# Tuning a nanobody against secreted frizzled-related protein 2

The target is the NTR domain of mouse secreted frizzled-related protein 2.

Target sequence: CEACKTKNEDDNDIMETLCKNDFALKIKVKEITYINRDTKIILETKSKTIYKLNGVSERDLKKSVLWLKDSLQCTCEEMNDINAPYLVMGQKQGGELVITSVKRWQKGQREFKRISRSIRKLQC

Starting nanobody, numbered sequentially along the chain: QLQLVESGGGLVQAGGSLRLSCTASGSAVLMGWFRQGPGKEREFVAVIDLIEGKPYYVDSVKGRFTISRDNAKNTLYLQMNSLKSEDTAVYYCAAVDSRHIVWGYWGKGTRVTVSS

Folding the sequences together gives this model.
């Protein structure tokens, strides 16, 4: 999975990644289901923090479903604990919200401070 | 704490067959096989959904490998037929339980060597 291998080493990489995606969210997982080769992720209702939406309505987010495509064919050490919070970025594909980047959220980490600043300054 | 123990690896000639086994210490929702060849990253081989029993394979092994499960023995199998030298790798059993989102448990691996 490319979603689990995201490396945002500097501000330009972070901005490029943010600009390529339709949404950026801080989330917690409520429940998961495996369908075919994919993972359907159902989000906790009140734990979503919205950092970016582009072409993604709040009705789309109200469904509280994200997809991790081809997840059964790869490892994902970044997203292996159902109880942890995550920063996810992704795209709307065929009416579904598909994760393209995931990182385990860790408050106070230098990388996440850089990501948070880049989100606030985002100009695409 | 799910523990996975692989067995059945060994040396086999090209065109031959091997059957790998993986015994799990507890319940899983998915089990599968990955492999890592010399100097390569670990790659997916096959997975089976333990509720519906539907298998999925990487293209390079379709028609040659068969994944199956014996629920009574809590054991996952990988039947490998028509082996090729490119199948040489350490084969790892992997599993997901209800506390993980993607593969959370891994065995120590069993080595398969295919000689020409």
């Amino acid at each position: 999975c490319e979603a689990c291998k995201t490396k945002n080493e500097d501000d330009n990489d972070i901005m490029e990644t943010l600009c390529k995606n339709d949404f950026a969210l801080k989330i917690k997982v409520k429940e998961i289901t495996y369908i075919n080769r994919d993972t359907k992720i159902i989000l906790e209702t009140k734990s979503k923090t919205i950092y970016k939406l582009n072409g993604v309505s709040e009705r789309d987010l109200k469904k509280s479903v994200l997809w991790l495509k081809d997840s059964l064919q790869c490892t994902c050490e970044e997203m292996n604990d159902i109880n942890a919070p995550y920063l996810v970025m992704g795209q709307k594909q065929g009416g579904e919200l598909v994760i393209t980047s995931v990182k385990r959220w860790q408050k106070g980490q230098r990388e996440f401070k850089r990501i948070s600043r880049s989100i606030r300054k985002l100009q695409c | 704490q799910l523990q996975l123990v692989e067995s059945g690896g060994g040396l086999v000639q090209a065109g031959g067959s091997l059957r790998l086994s993986c015994t799990a210490s507890g319940s899983a929702v998915l089990m599968g096989w990955f492999r890592q060849g010399p100097g390569k990253e670990r790659e997916f081989v096959a997975v089976i959904d333990l509720i519906e029993g539907k298998p999925y394979y990487v293209d390079s092994v379709k028609g040659r490998f068969t994944i199956s499960r014996d629920n009574a023995k809590n054991t996952l199998y990988l039947q490998m037929n028509s082996l090729k030298s490119e199948d040489t790798a350490v084969y790892y059993c992997a599993a997901v339980d209800s506390r993980h989102i993607v593969w959370g448990y891994w065995g120590k691996g069993t080595r398969v060597t295919v000689s020409s």

All structures and binding outcomes here are computed predictions, not measurements.

## 1. What does L30D/K54Y/V102Y do?

Prediction: The trio is predicted to diminish binding. Originally, binder Leu30 rests against target Tyr34 and Leu72, and Val102 against target Cys76, while Lys54 has no steady partner. The altered nanobody cannot be placed reliably, so contacts cannot identify a culprit. The start remains the running best.

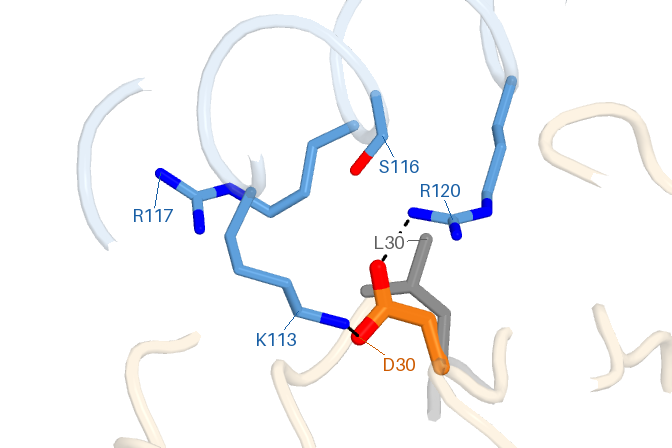
L30D, with the old binder overlaid on the new pose, shows the old side chain in gray, the new in orange, and target Lys113, Ser116, Arg117 and Arg120 in blue. The close-ups each come from a single predicted structure, whose polar contacts are dashed; the text follows the consensus of the predictions, so the two can differ.

## 2. How does V29L/V102L fare?

Prediction: This pair is predicted to boost binding and becomes the running best. Binder Leu102 trades target Cys76 for Leu68 and Ser71, and forms a backbone hydrogen bond with target Met79. Binder Leu29 makes no lasting contact, so the longer reach at 102 is the likelier cause, though neither substitution is tested alone.

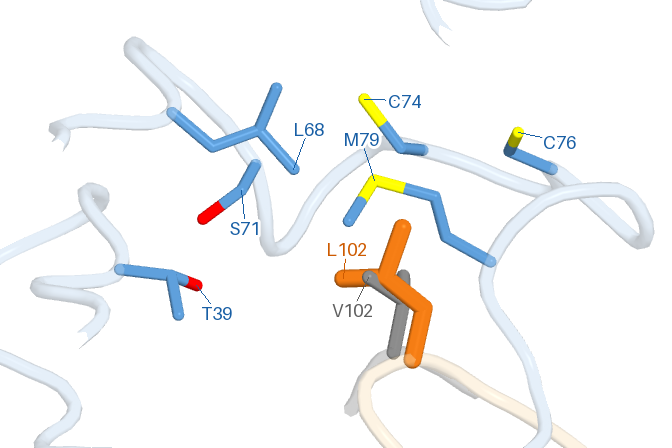
V102L among target Leu68, Ser71, Cys76 and Met79.

## 3. What about I101R/L102F?

Prediction: Together they are predicted to diminish binding, and both are dropped. Binder Arg101 adds hydrogen bonds to the target backbone but loses isoleucine's packing against target Met79 and Tyr86. Binder Phe102 spreads across target Cys74 to Cys76 but loses the Met79 backbone bond. Burying a charge may cost more than the new contacts repay.

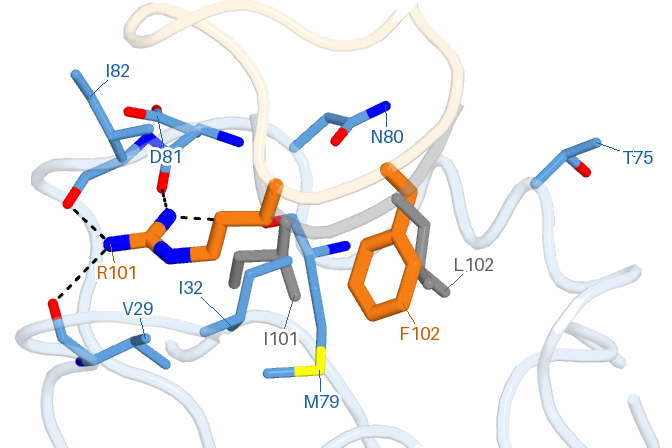
I101R/L102F with target Val29, Ile32, Met79, Asn80 and Ile82.

## 4. What follows from V96I/S98R/W103Y?

Prediction: The design is predicted to boost binding, and all three substitutions carry forward. Binder Ile96 presses against target Tyr34, which valine only grazed. Tyr103 keeps tryptophan's hydrogen bond to the target Leu72 backbone and, along with binder Leu30, gains packing there. Position 98 still only brushes target Ile82. Closer nonpolar packing plausibly explains the combined gain.

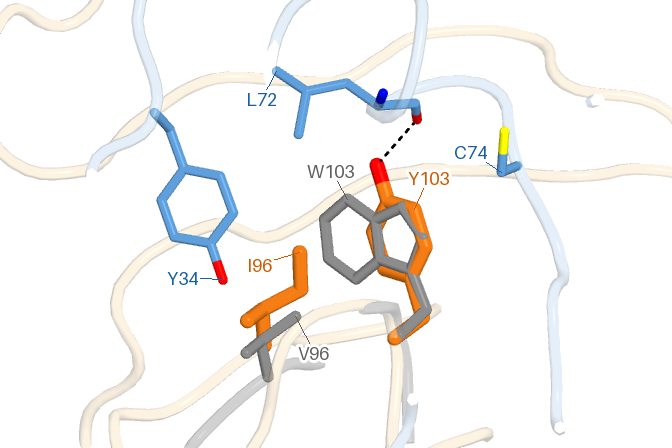
V96I/W103Y beside target Tyr34, Leu72 and Cys74.

## 5. Where does R99I/L102H/Y103F lead?

Prediction: This combination is predicted to diminish binding sharply and is discarded. In the running best, binder Arg99, Leu102 and Tyr103 hydrogen-bond to the backbones of target Ile82, Met79 and Leu72, respectively. No dependable pose emerges afterward, leaving the cause unresolved.

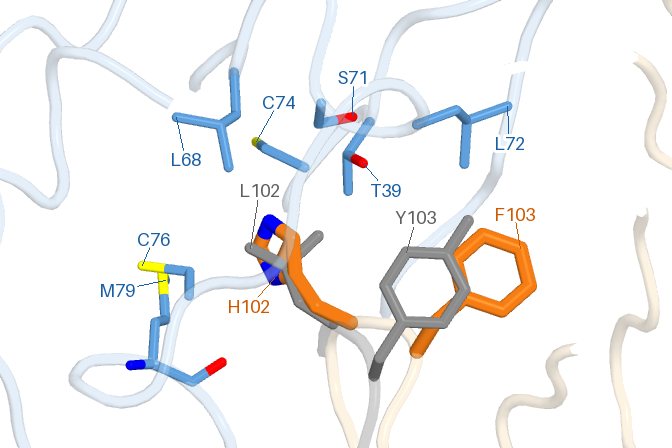
L102H/Y103F with target Leu68, Ser71, Leu72 and Met79.

## 6. What does H100N change?

Prediction: H100N is predicted to boost binding and joins the running best. Histidine lay against target Asn80, its backbone bonded to target Tyr34. Asparagine instead hydrogen-bonds to the Asn80 backbone, and binder Ile101 gains a backbone bond with target Met79. The smaller side chain may let the two backbones settle together.

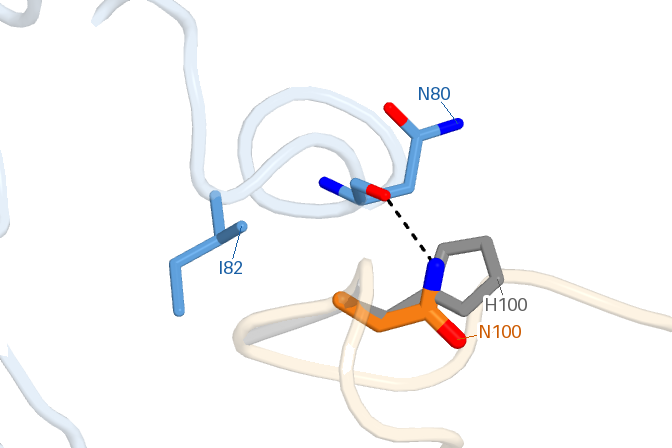
H100N near target Asn80 and Ile82.

## 7. How does Y56E compare?

Prediction: Binding is predicted to stay about the same, so Tyr56 remains. Binder Glu56 forms a salt bridge with target Arg37 but gives up tyrosine's packing and hydrogen bond with target Asn36. Binder Lys54 now bonds to Asn36, and the gains and losses appear to cancel.

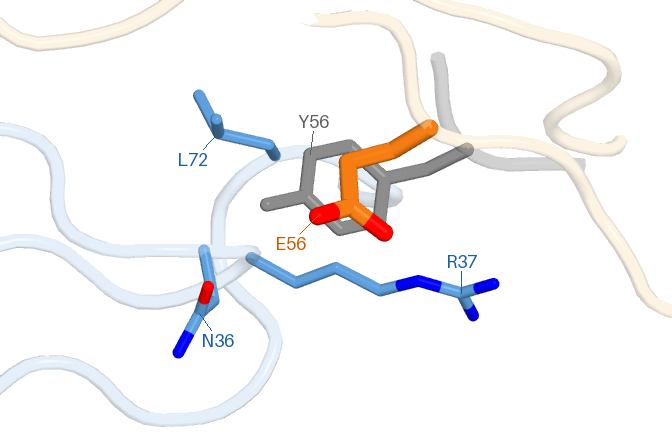
Y56E with target Asn36, Arg37 and Leu72.

## 8. What happens with G104N?

Prediction: G104N is predicted to diminish binding and is not kept. Binder Asn104 packs and hydrogen-bonds with target Asn80, which glycine hardly reached. However, the backbone bond between binder Ile101 and target Met79 disappears, suggesting that the added side chain disturbs the loop.

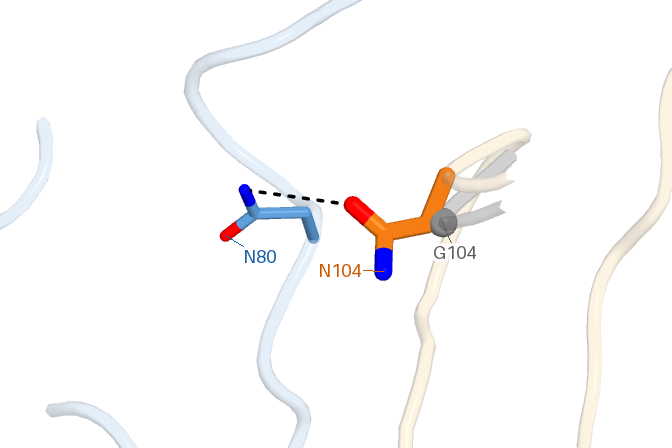
G104N beside target Asn80.

## 9. What does Y56N do?

Prediction: Y56N is predicted to leave binding essentially unchanged, and the running best stands. Binder Asn56 still touches target Arg37 but releases Asn36. Binder Lys54 and Tyr57 pick up hydrogen bonds to those target residues, perhaps compensating for the missing ring.

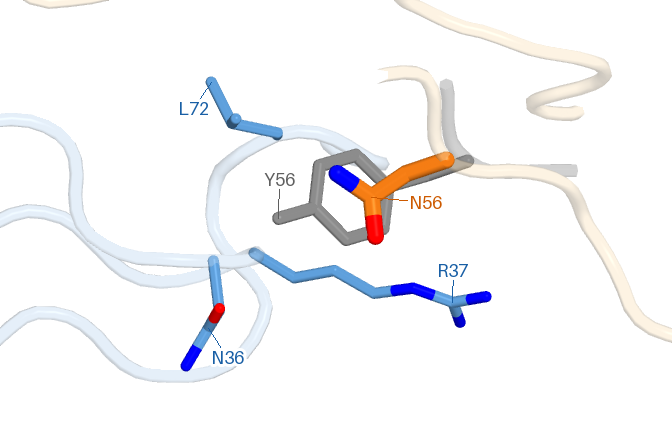
Y56N near target Asn36, Arg37 and Leu72.

## 10. How does L102G play out?

Prediction: This substitution is predicted to diminish binding greatly, so Leu102 stays. Leucine nestles among target Leu68, Ser71, Cys76 and Met79, whereas glycine only skims the surface. Hydrogen bonds to the backbone of target Met79, Asn80 and Ile82 also vanish, implying that leucine anchors the surrounding loop.

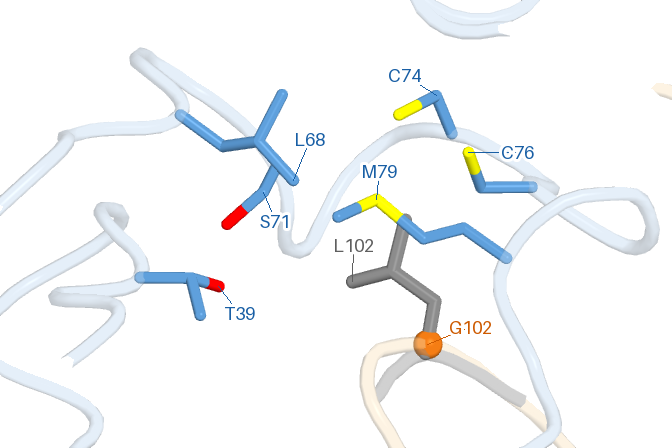
L102G among target Leu68, Ser71, Cys76 and Met79.

## 11. What comes of L102I/Y103P?

Prediction: The pair is predicted to diminish binding severely and is set aside. No trustworthy pose is found. Proline cannot supply tyrosine's side-chain hydrogen bond to target Leu72, and isoleucine branches closer to the backbone than leucine. Either substitution could distort the binder loop.

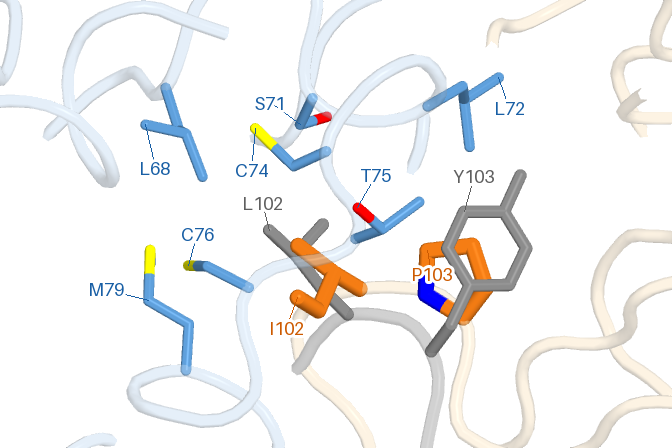
L102I/Y103P with target Leu68, Leu72, Cys76 and Met79.

## 12. What is the effect of I96W?

Prediction: Tryptophan is predicted to diminish binding, so Ile96 is retained. Binder Trp96 keeps contact with target Tyr34 and adds Leu72, but the pose shifts. Binder Phe34 loses target Cys74 and Thr75, and binder Phe44 loses target Gln73. The large ring probably pushes these surfaces out of register.

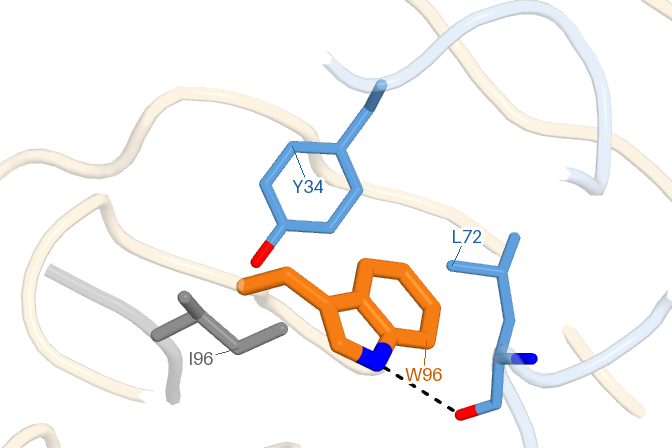
I96W beside target Tyr34 and Leu72.

## 13. How does L102H fare alone?

Prediction: Alone, L102H is predicted to diminish binding strongly and is rejected. Binder His102 hydrogen-bonds to the backbones of target Ser71 and Cys74 but loses leucine's packing with Leu68 and Met79. Binder Ile101 also parts from target Ile32. Polar bonds seem a poor replacement for nonpolar fit here.

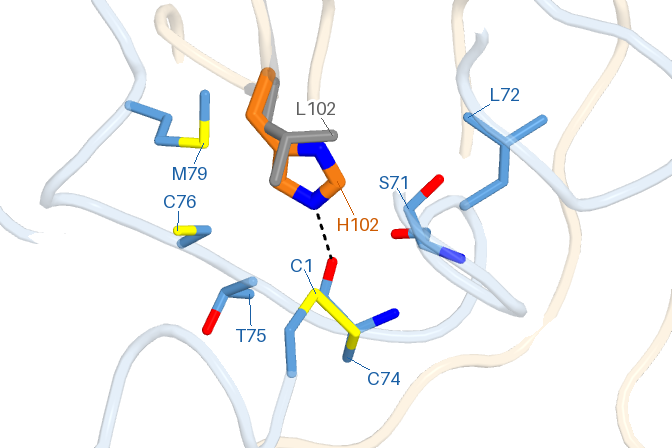
L102H with target Ser71, Cys74, Thr75, Cys76 and Met79.

## 14. What about I101F?

Prediction: I101F is predicted to diminish binding by a wide margin, so Ile101 remains. Isoleucine fits among target Ile32, Met79, Ile82 and Tyr86. Phenylalanine is also hydrophobic but yields no reliable pose, possibly because its rigid ring is too large for that space.

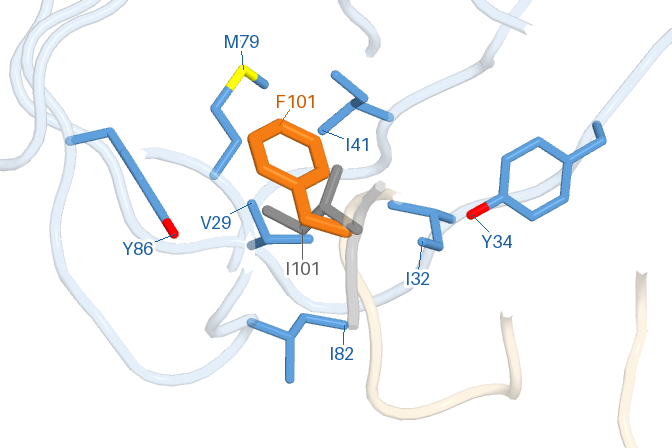
I101F among target Ile32, Tyr34, Met79, Ile82 and Tyr86.

## 15. Where does Y56N/G104Y lead?

Prediction: This design is predicted to diminish binding and is dropped. Binder Asn56 holds target Asn36 but not Arg37. Binder Tyr104 reaches target Leu72, Cys74 and Thr75, while binder Val47 and Phe34 lose contacts with that same patch. Since Y56N alone is about neutral, competition from Tyr104 is the likelier problem.

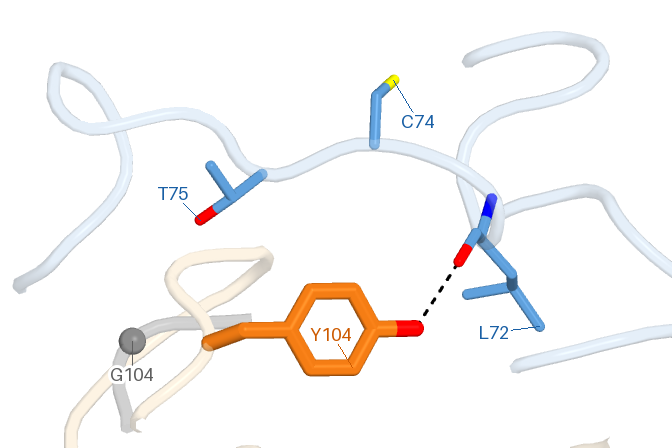
G104Y, with the old binder overlaid on the new pose, beside target Leu72, Cys74 and Thr75.

## 16. What does V47Y/R98M/N100E change?

Prediction: The three are predicted to diminish binding steeply, and none is kept. Binder Tyr47 adds a hydrogen bond to target Asn36, and Met98 stays peripheral. Glu100 loses asparagine's bond to the target Asn80 backbone, and the backbone link from binder Ile101 to target Met79 breaks. Those losses may matter, but no single substitution can be blamed.

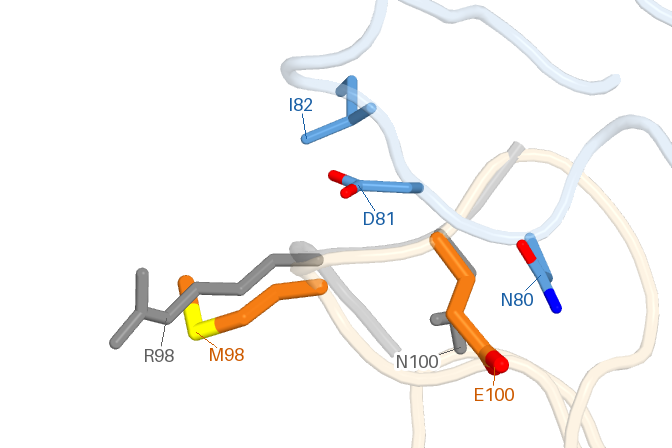
R98M/N100E near target Asn80, Asp81 and Ile82.

## 17. What happens with L29N?

Prediction: L29N is predicted to diminish binding slightly, leaving the running best in place. Binder Leu29 only grazes target Tyr34, and asparagine finds no steady partner. The effect may be indirect, as binder Phe34 and Leu102 lose touch with target Cys74 and Cys76, respectively.

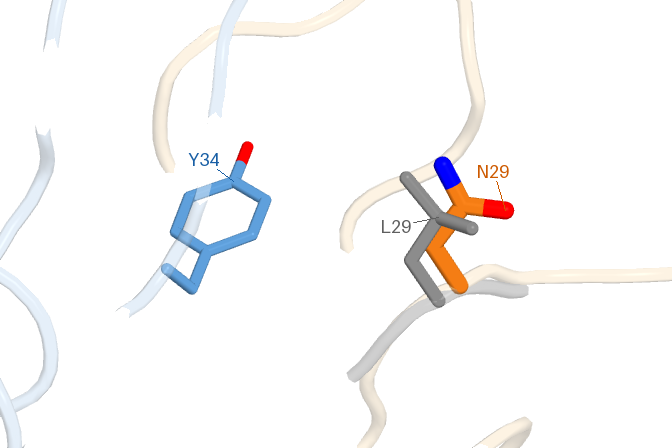
L29N near target Tyr34.

## 18. How does L29W compare?

Prediction: L29W is predicted to diminish binding, so Leu29 stays. Despite its size, binder Trp29 just brushes target Tyr34, as leucine does. Binder Leu102 loses target Cys76, but that also happens in the neutral Y56N design, so the contacts do not clearly explain this outcome.

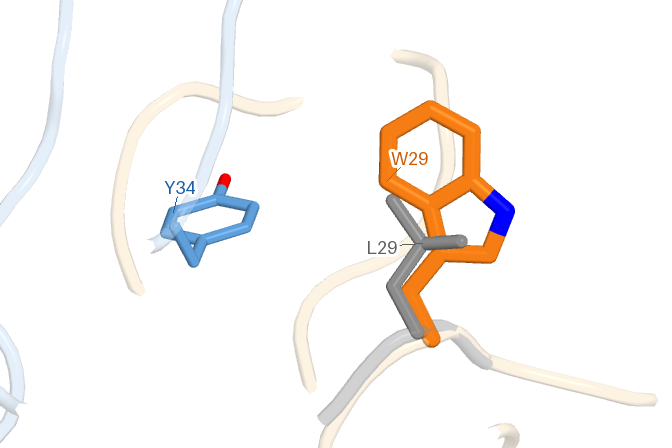
L29W beside target Tyr34.

## What does this target want from a binder?

The overall best is design 6, which carries V29L/V96I/S98R/H100N/V102L/W103Y. It has a confidently modelled interface and is predicted to bind far better than the start.

Final sequence: QLQLVESGGGLVQAGGSLRLSCTASGSALLMGWFRQGPGKEREFVAVIDLIEGKPYYVDSVKGRFTISRDNAKNTLYLQMNSLKSEDTAVYYCAAIDRRNILYGYWGKGTRVTVSS

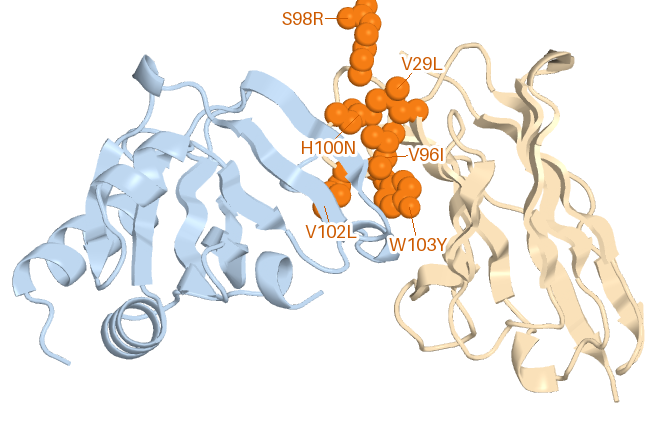
The final complex, with the target in pale blue, the binder in pale orange and side chains that differ from the start as orange spheres.

The predictions favor a binder loop at positions 99 to 103 that hydrogen-bonds to the target backbone and seats two aliphatic side chains. Binder Ile101 fits among target Ile32, Met79, Ile82 and Tyr86, and binder Leu102 among target Leu68, Ser71, Cys76 and Met79. A small, neutral asparagine is favored at 100.

Around this core, binder Ile96 and Tyr103, introduced together, join Leu30 in covering target Tyr34 and Leu72, while binder Phe34 lies along target Gln73 to Thr75. Binder position 56 tolerates tyrosine, glutamate or asparagine, and position 29 prefers leucine to asparagine or tryptophan.

The predictions argue against phenylalanine at binder position 101, glycine or histidine at 102, tryptophan at 96, and asparagine or tyrosine in place of Gly104. They favor preserving the loop's snug fit over adding contacts that displace it.